# Mutating a minibinder against an allene oxide cyclase barrel-like protein

Target, an allene oxide cyclase barrel-like domain-containing protein from Frankiaceae: MPHPVSGTNTECLALAIAAPQAVLDEKVNVEYRQFFIKDEGFWEAEETPEPEGPAEGEFLSTGPDWIVVVSGAEYHVAAVRIEAWTAAPDRQGDDWELSTDFKFTCTTGELGVETLTTGPASEERITIGPPGKYYGRAYSKGRDEAAGQFADRDEIDEGTEQYLIQFWPA

Starting design, a 70-residue minibinder: MSEKEVIIRKVVMRLQKKNHRLKFRVLEAERDPDGIVDLILENEETGKKYEMRVKNLDKGVEILKYVEIQ

The two are predicted to dock like this:
């Protein structure tokens, strides 16, 4: 008989509470070393706000309603996962090569993954919560592997460079 | 990220603010010795091509030339 999952011990309870409220998984065409995460309100502003960053060694620039993600390679298809959390998640394990914390302000709370010139990664969106201020944490891996593939073969396998980007209310 | 890549983003965002669903291709992007970036753009809906010359600024870009070609 399977062990009861519903919380007669601490291990079961811990597993029950460690999950995001929403997830979006995308493959995104990286163009000119960048792709974006945009709140739907990005398009309503009269001017594009200048993003801040990235700081040395970082890979995100943030501005109102958008994030610029700086890839390790100029042209390829990266894998991107966005998670909405109700509170700060535990830090991810050692598989990730880079990480950074960030702050983000959004007008609608509905986000999509966008390319520079070829439109959104898909028609899918993720709602991270109401309009307002968010904290976030982003992770990247596969940057050196992608660079090695390109140096060796002049192409990068889809999904070699990977991102996890998490949001929770400030 | 190189100055060329930043300028291209600034240009794209500026064009898409006027038509936020605008799709186009950057066919060529060359940085000349003066630090100015020359772009050839193609509007994917109309097929029309444009030449643009831009200079990077702390905030935004300065468009020095923007004309339809062929």
């Amino acid at each position: 008989m399977p062990h009861p999952v519903s919380g007669t011990n601490t291990e079961c309870l811990a597993l029950a509470i460690a999950a995001p409220q929403a997830v979006l998984d995308e493959k995104v065409n990286v163009e000119y070393r960048q792709f974006f995460i945009k709140d739907e309100g990005f398009w309503e502003a009269e001017e594009t706000p200048e993003p801040e960053g990235p700081a040395e060694g970082e890979f995100l620039s943030t501005g109102p309603d958008w994030i610029v993600v700086v890839s390790g390679a100029e042209y390829h298809v990266a894998a991107v996962r966005i998670e909405a959390w109700t509170a700060a998640p535990d830090r991810q394990g050692d598989d990730w090569e880079l990480s950074t914390d960030f702050k983000f302000t959004c007008t609608t709370g509905e986000l999509g993954v966008e390319t520079l010139t070829t439109g959104p990664a898909s028609e899918e969106r993720i709602t991270i919560g109401p309009p307002g201020k968010y904290y976030g944490r982003a992770y990247s891996k596969g940057r050196d592997e992608a660079a090695g593939q390109f140096a060796d073969r002049d192409e990068i396998d889809e999904g070699t460079e990977q991102y996890l980007i998490q949001f929770w209310p400030a | 990220m190189s100055e060329k890549e930043v300028i291209i983003r600034k240009v794209v965002m500026r064009l898409q603010k006027k038509n936020h669903r605008l799709k186009f291709r950057v066919l060529e992007a060359e940085r000349d010795p003066d630090g100015i970036v020359d772009l050839i753009l193609e509007n994917e809906e109309t097929g029309k091509k444009y030449e643009m010359r831009v200079k990077n600024l702390d905030k935004g870009v300065e468009i020095l030339k923007y004309v339809e070609i062929q």

The binder's first helix lay across target strand residues Gln34, Phe36, Trp66 and Val68. Target Tyr32 and Arg33 flanked one end of the site, helical Phe42 and Trp43 the other, and a loop bearing Leu116 and Thr117 ran alongside. All structures were computed, and every verdict on binding came from a prediction of the interface rather than a measurement.

## Pro1, Arg5, Ala12 and Ser29

The first mutant had proline in place of Met1, arginine in place of Glu5, alanine in place of Val12 and serine in place of Ala29. On the target, Met1 had touched Arg33, Gln34 and Val70, Glu5 had paired with Arg33, Val12 had rested on Leu116, and Ala29 had grazed Tyr32.

It was a poorer predicted binder than the starting design. Pro1 and Ser29 made no lasting contact, and Ala12 hardly reached target Leu116. Arg5 paired with target Glu74 but faced the like charge of Arg33. Lost packing and repulsion may both have contributed.

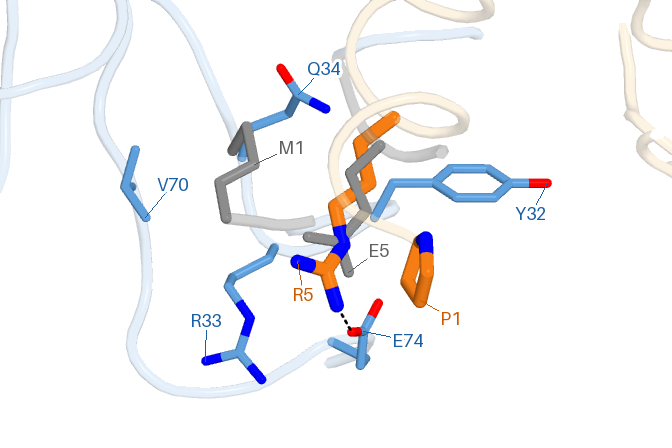
Proline in place of Met1 and arginine in place of Glu5 near target Arg33 and Glu74, with old side chains gray, new ones orange and target residues blue. Here and below, any dashes link polar atoms that lie close in one sampled model; the text goes by what most predictions agree on, which may be fewer bonds.

## Arg10, Arg16, Arg20 and Lys28

Arginine went in place of Lys10, Gln16 and His20, and lysine in place of Glu28. Lys10 had brushed target Glu50, Gln16 had grazed Trp43 and Leu116, and His20 had leaned on Trp43. Glu28 had no stable partner.

The modelled interface improved, making this the best design so far. Arg10, Arg16 and Arg20 formed salt bridges with target Glu50, Glu114 and Glu40, respectively, while Lys28 stayed free. Arg16 also packed on target Trp43 and hydrogen-bonded to the Thr115 backbone. Together, these long cations probably suited the acidic rim, despite nearby target Lys38 and Arg125.

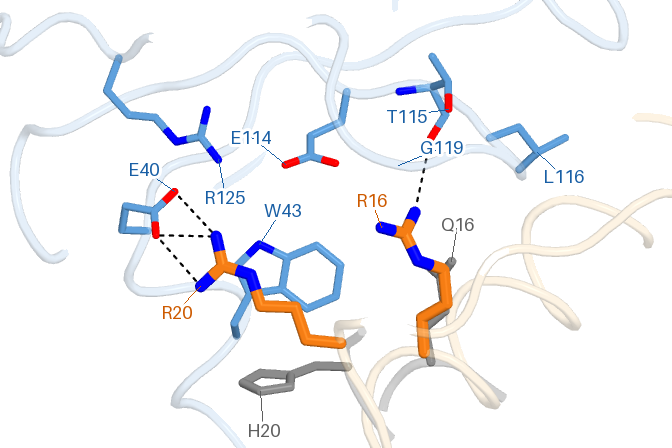
Arginine in place of Gln16 and His20, near target Glu40, Trp43 and Glu114.

## Asn9

This mutant carried asparagine in place of Arg9. That mid-helix arginine had lain across target Phe36, Trp66, Val68 and Leu116, hydrogen-bonding to Gln34 and pairing with Glu50.

The predicted effect was strongly negative. Asn9 kept the bond to target Gln34 but packed only against Phe36, and was probably too short to cover the hydrophobic patch.

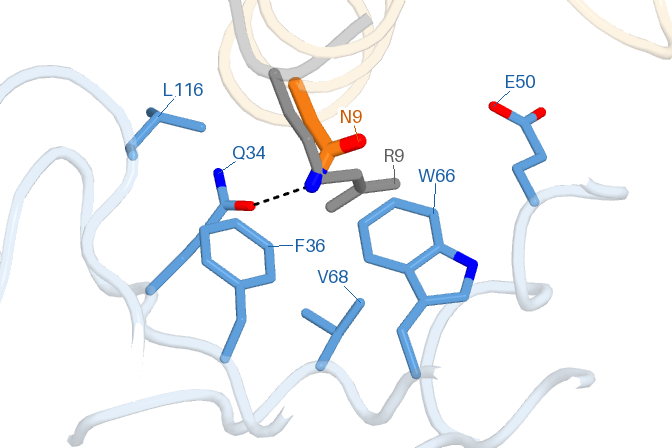
Asparagine in place of Arg9, with target Gln34, Phe36 and Trp66.

## Tyr10, Leu16 and Tyr26

Tyrosine went in place of Arg10 and Val26, and leucine in place of Arg16. The arginines had paired with target Glu50 and Glu114, and Val26, on the first strand, had touched target Tyr32.

These mutations were expected to reduce affinity sharply. Tyr10, Leu16 and Tyr26 packed against target Glu50, Trp43 and Tyr32, respectively, but the salt bridges and the bond to Thr115 vanished. Packing apparently could not replace those polar links.

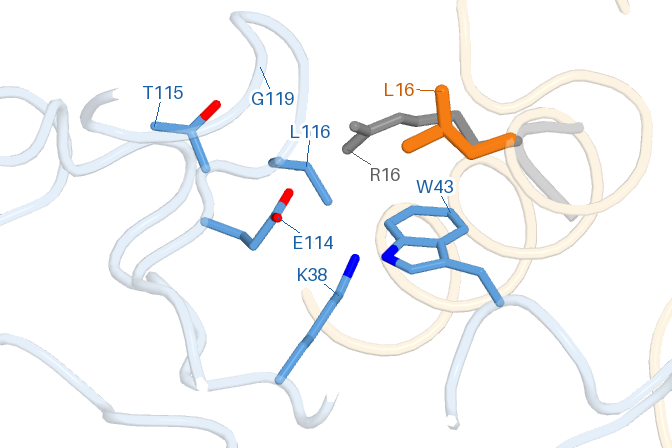
Leucine in place of Arg16, near target Trp43, Glu114 and Thr115.

## Pro5, Ala9 and Glu16

Next came proline in place of Glu5, alanine in place of Arg9 and glutamate in place of Arg16. The old residues had engaged the target's Arg33, hydrophobic patch and Glu114, respectively.

The mutant was a far poorer predicted binder, with no reliable placement on the target. Proline could have strained the helix, alanine offered little reach, and glutamate might have repelled target Glu114.

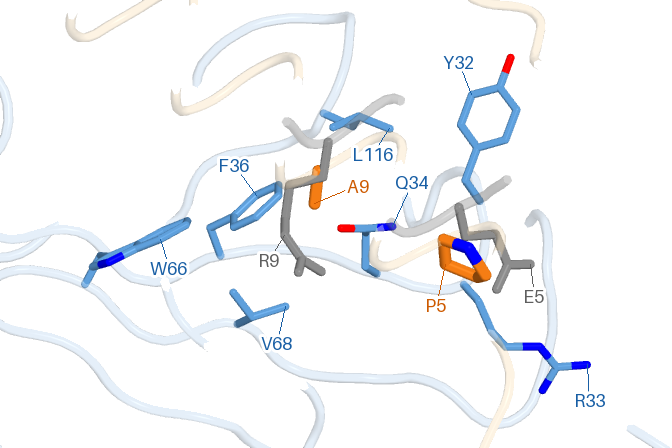
Alanine in place of Arg9 and proline in place of Glu5, with target Arg33, Phe36 and Trp66.

## Phe8, Pro23 and Gln24

This mutant combined phenylalanine in place of Ile8, proline in place of Lys23 and glutamine in place of Phe24. Ile8 had touched target Tyr32, loop residue Lys23 had met Thr118, and Phe24 had hydrogen-bonded through its backbone to Thr117.

The modelled interface deteriorated markedly. Phe8 still met target Tyr32, but Pro23 lost contact and Gln24 only skimmed Thr117. Proline may have distorted the neighbouring backbone that paired with the target loop.

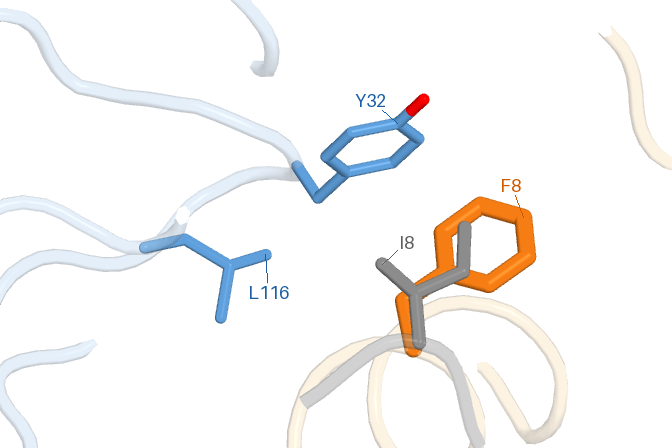
Phenylalanine in place of Ile8, beside target Tyr32 and Leu116.

## Gln17

Glutamine went in place of Lys17, which had hydrogen-bonded from the helix to target Thr48 and the backbones of Phe42 and Ala45.

Predicted binding was essentially unchanged, and lysine stayed. Gln17 preserved those bonds and packed against target Glu47 and Thr48, suggesting that a suitably placed donor mattered more than charge.

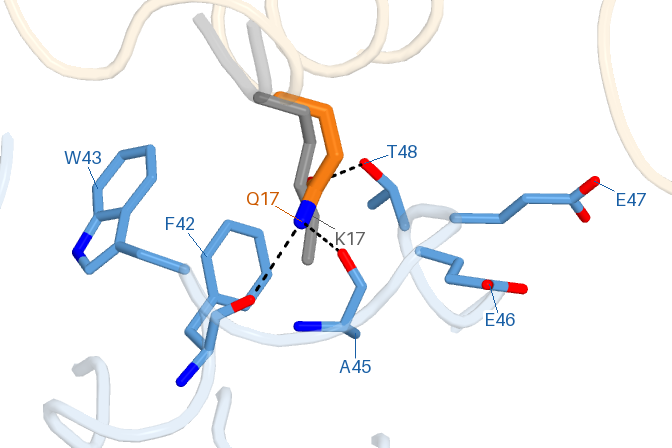
Glutamine in place of Lys17, near target Phe42, Ala45 and Thr48.

## Thr13

The sole mutation was threonine in place of Met13, a helix residue that had rested against target Phe36, Phe42 and Trp66.

This was a better predicted binder and became the best design so far. Thr13 still touched target Phe42 and Trp66 but no longer Phe36. A smaller side chain may have eased crowding, though the contacts did not explain the gain.

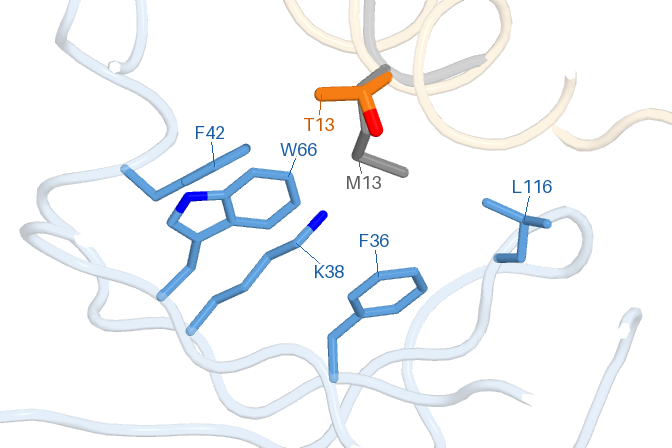
Threonine in place of Met13, among target Phe36, Phe42 and Trp66.

## Gln1, Val9, His10 and Phe17

The mutant had glutamine in place of Met1, valine in place of Arg9, histidine in place of Arg10 and phenylalanine in place of Lys17. On the target, Met1 had reached Val70, both arginines had paired with Glu50, and Lys17 had bonded to Phe42, Ala45 and Thr48.

A large loss of affinity was expected, and no dependable bound arrangement emerged. Valine lacked arginine's reach and phenylalanine had no side-chain donor, but individual effects could not be separated.

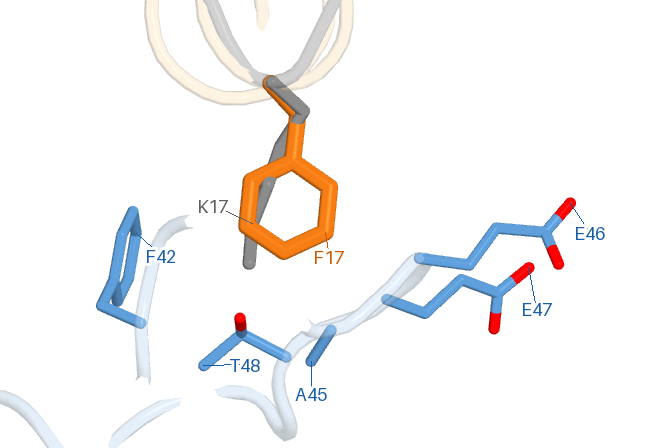
Phenylalanine in place of Lys17, laid onto the earlier design's pose near target Phe42, Ala45 and Thr48.

## Met12, Ala22 and Ile44

Methionine went in place of Val12, alanine in place of Leu22 and isoleucine in place of Glu44. Val12 had packed against target Leu116 and Thr117, while binder loop residues Leu22 and Glu44 had grazed Thr117 and Thr118, respectively.

The predicted effect was positive, and all three mutations were carried forward. Each new residue kept its predecessor's partners, and Arg10 gained packing on target Glu50. Methionine may have fitted the target loop more closely, but no clear cause stood out.

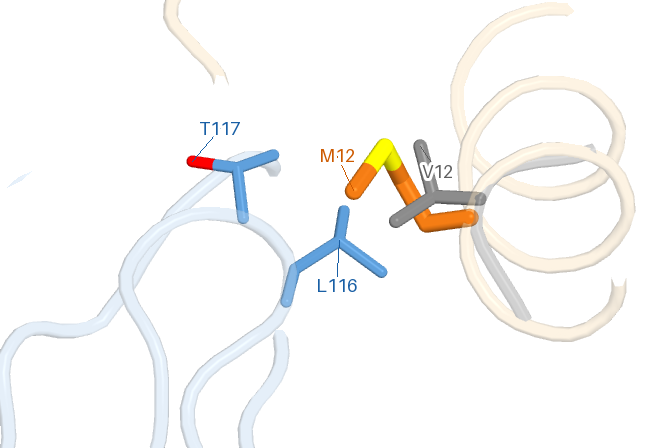
Methionine in place of Val12, against target Leu116 and Thr117.

## Met9

This mutant had methionine in place of Arg9, which still spanned the target's hydrophobic patch and bonded to Gln34 and Glu50.

The modelled interface deteriorated. Met9 touched target Phe36, Val68, Pro51 and Glu52, but lost the polar links and the packing on Trp66 and Leu116. Arg10 also lost its salt bridge. Length without a polar tip seemed insufficient.

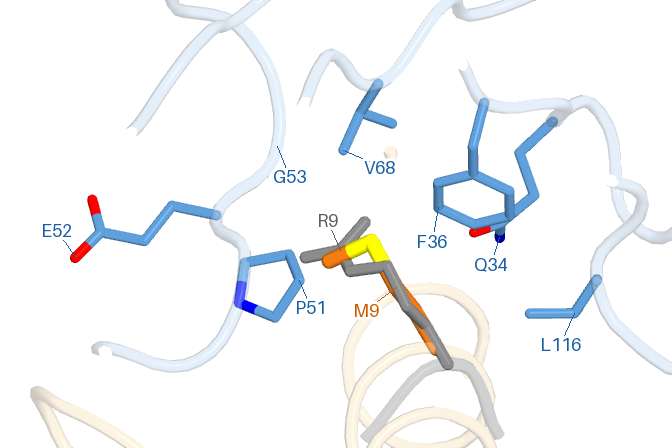
Methionine in place of Arg9, near target Phe36, Pro51 and Val68.

## Lys14

Lysine went in place of Arg14, a helix residue with no persistent target partner.

The predicted effect was neutral, and arginine was retained. Lys14 also stayed clear of the target, so this charge-preserving swap probably had little to disturb.

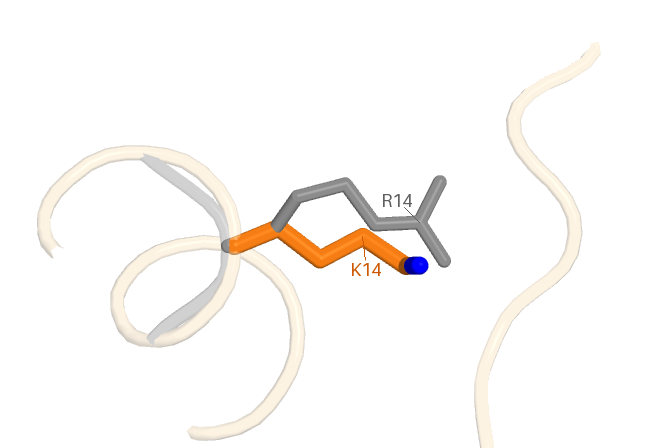
Lysine in place of Arg14, with no target residue near enough to draw.

## Gln9, Asp45 and Phe66

Here glutamine went in place of Arg9, aspartate in place of binder Glu45 and phenylalanine in place of binder Tyr66. Only Arg9 had engaged the target, at the hydrophobic patch, Gln34 and Glu50.

Expected affinity held about level, and the mutant was not adopted. Gln9 hydrogen-bonded to target Gln34 and packed on Phe36 and Leu116, while the other new residues made no contact. Glutamine perhaps combined the reach asparagine lacked with the polar tip methionine lacked, making the salt bridge dispensable in this mutant.

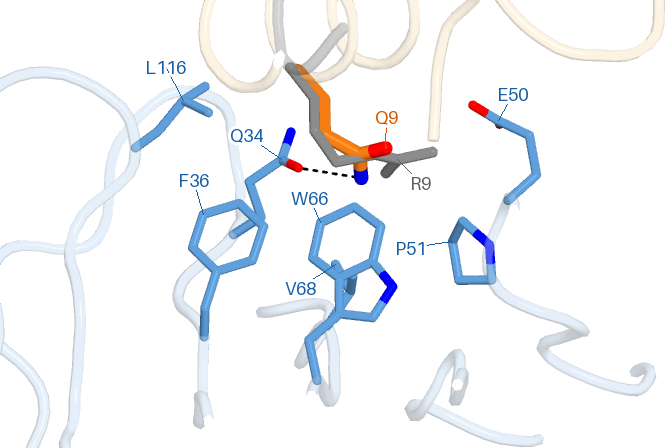
Glutamine in place of Arg9, with target Gln34, Phe36 and Leu116.

## Tyr5, Met8, Glu17 and Ala21

The mutations were tyrosine in place of Glu5, methionine in place of Ile8, glutamate in place of Lys17 and alanine in place of Arg21. Glu5 and loop residue Arg21 had paired with target Arg33 and Glu123. Ile8 had touched target Tyr32 and Leu116, and Lys17 had bonded to Phe42, Ala45 and Thr48.

The result was a much poorer predicted binder. Tyr5 gained a hydrogen bond to target Glu74, but both salt bridges disappeared and Met8 lost Leu116. Glu17 kept only target Thr48, probably because a carboxylate cannot donate to backbone carbonyls.

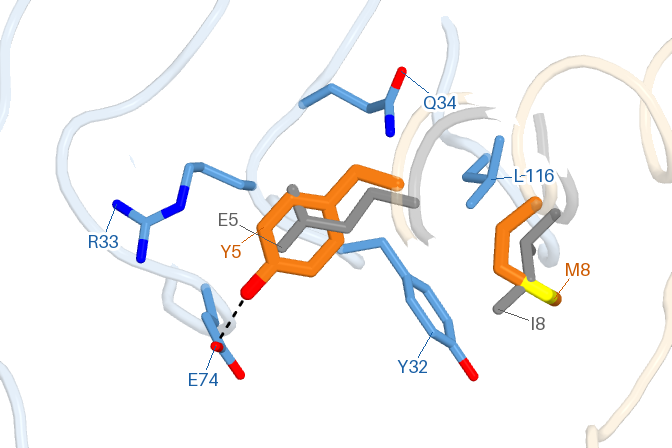
Tyrosine in place of Glu5 and methionine in place of Ile8, near target Tyr32, Arg33 and Glu74.

## Leu5, Glu9 and Met16

This mutant carried leucine in place of Glu5, glutamate in place of Arg9 and methionine in place of Arg16. The old residues had formed salt bridges with target Arg33, Glu50 and Glu114, respectively.

The predicted effect was severely negative. Leu5 touched only target Tyr32, and Met16 rested on Trp43 and Thr117. Glu9 retained much of the packing but sat near the like charge of target Glu50. The loss of charge complementarity was a likely cause.

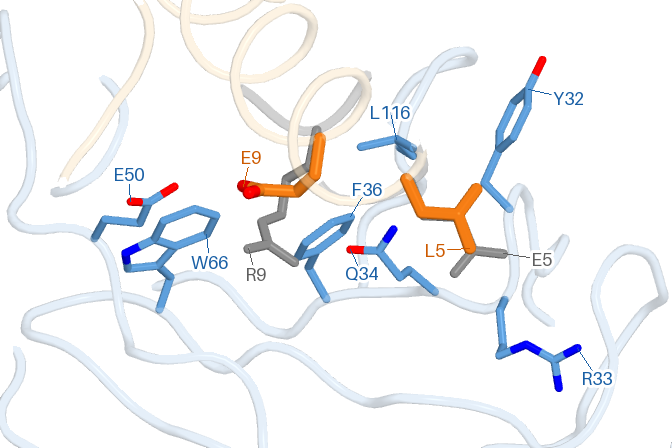
Glutamate in place of Arg9 and leucine in place of Glu5, near target Tyr32, Arg33 and Glu50.

## Arg17, Pro21, Ile23 and Leu24

Arginine went in place of Lys17, proline in place of Arg21, isoleucine in place of Lys23 and leucine in place of Phe24. The old residues had held the target's Phe42 and Ala45 backbones, Glu123, Thr118 and Thr117, respectively.

Affinity was expected to fall steeply. Arg17 only brushed target Trp43, Pro21 skimmed the Thr117 loop, and Ile23 and Leu24 lost contact. Binder Lys18 newly paired with target Glu40, while Arg9 lost its bond to Gln34, suggesting that the altered loop had shifted the binder.

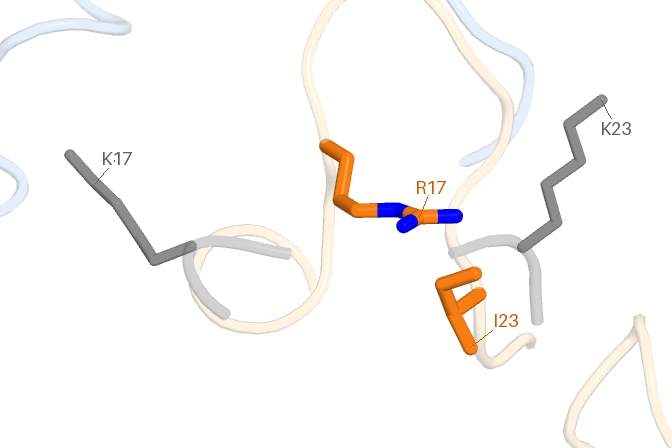
Arginine in place of Lys17 and isoleucine in place of Lys23, with the old binder laid onto the new pose and no target residue near enough to draw.

## The final design and what the target favored

The overall best was the mutant that added Met12, Ala22 and Ile44 to the earlier Arg10, Thr13, Arg16, Arg20 and Lys28. It was a far better predicted binder than the start, with a confidently modelled interface.

Final design: MSEKEVIIRRVMTRLRKKNRRAKFRVLKAERDPDGIVDLILENIETGKKYEMRVKNLDKGVEILKYVEIQ

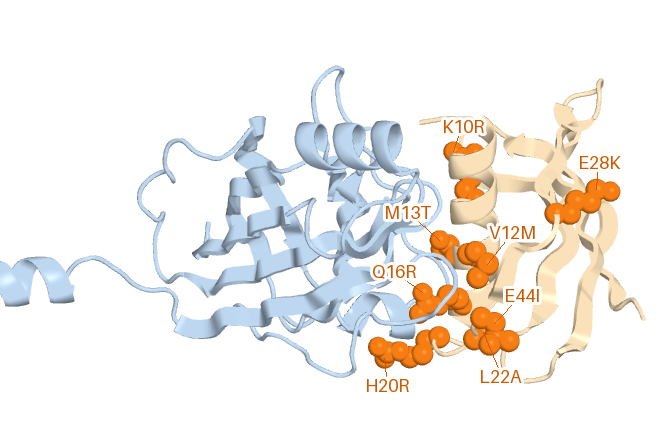
The final complex, with the target pale blue, the binder pale orange and side chains that differ from the start as orange spheres.

The predictions favored a long, polar-tipped side chain at binder position 9, covering target Phe36 and Leu116 while hydrogen-bonding to Gln34. Position 17 suited a donor, lysine or glutamine, for the target's Phe42 and Ala45 backbones, and position 13 preferred threonine to methionine.

Evidence from combined mutations supported arginines at binder positions 10, 16, 20 and 21 facing target glutamates, and glutamate at 5 facing target Arg33. It also supported hydrophobic residues at 1, 8 and 12, and backbone pairing between binder Phe24 and target Thr117.

The predictions argued against short or purely hydrophobic side chains at binder position 9. Less directly, they disfavored acids at 9, 16 or 17, trading salt bridges for packing alone, and proline in the binding helix or the loop after it.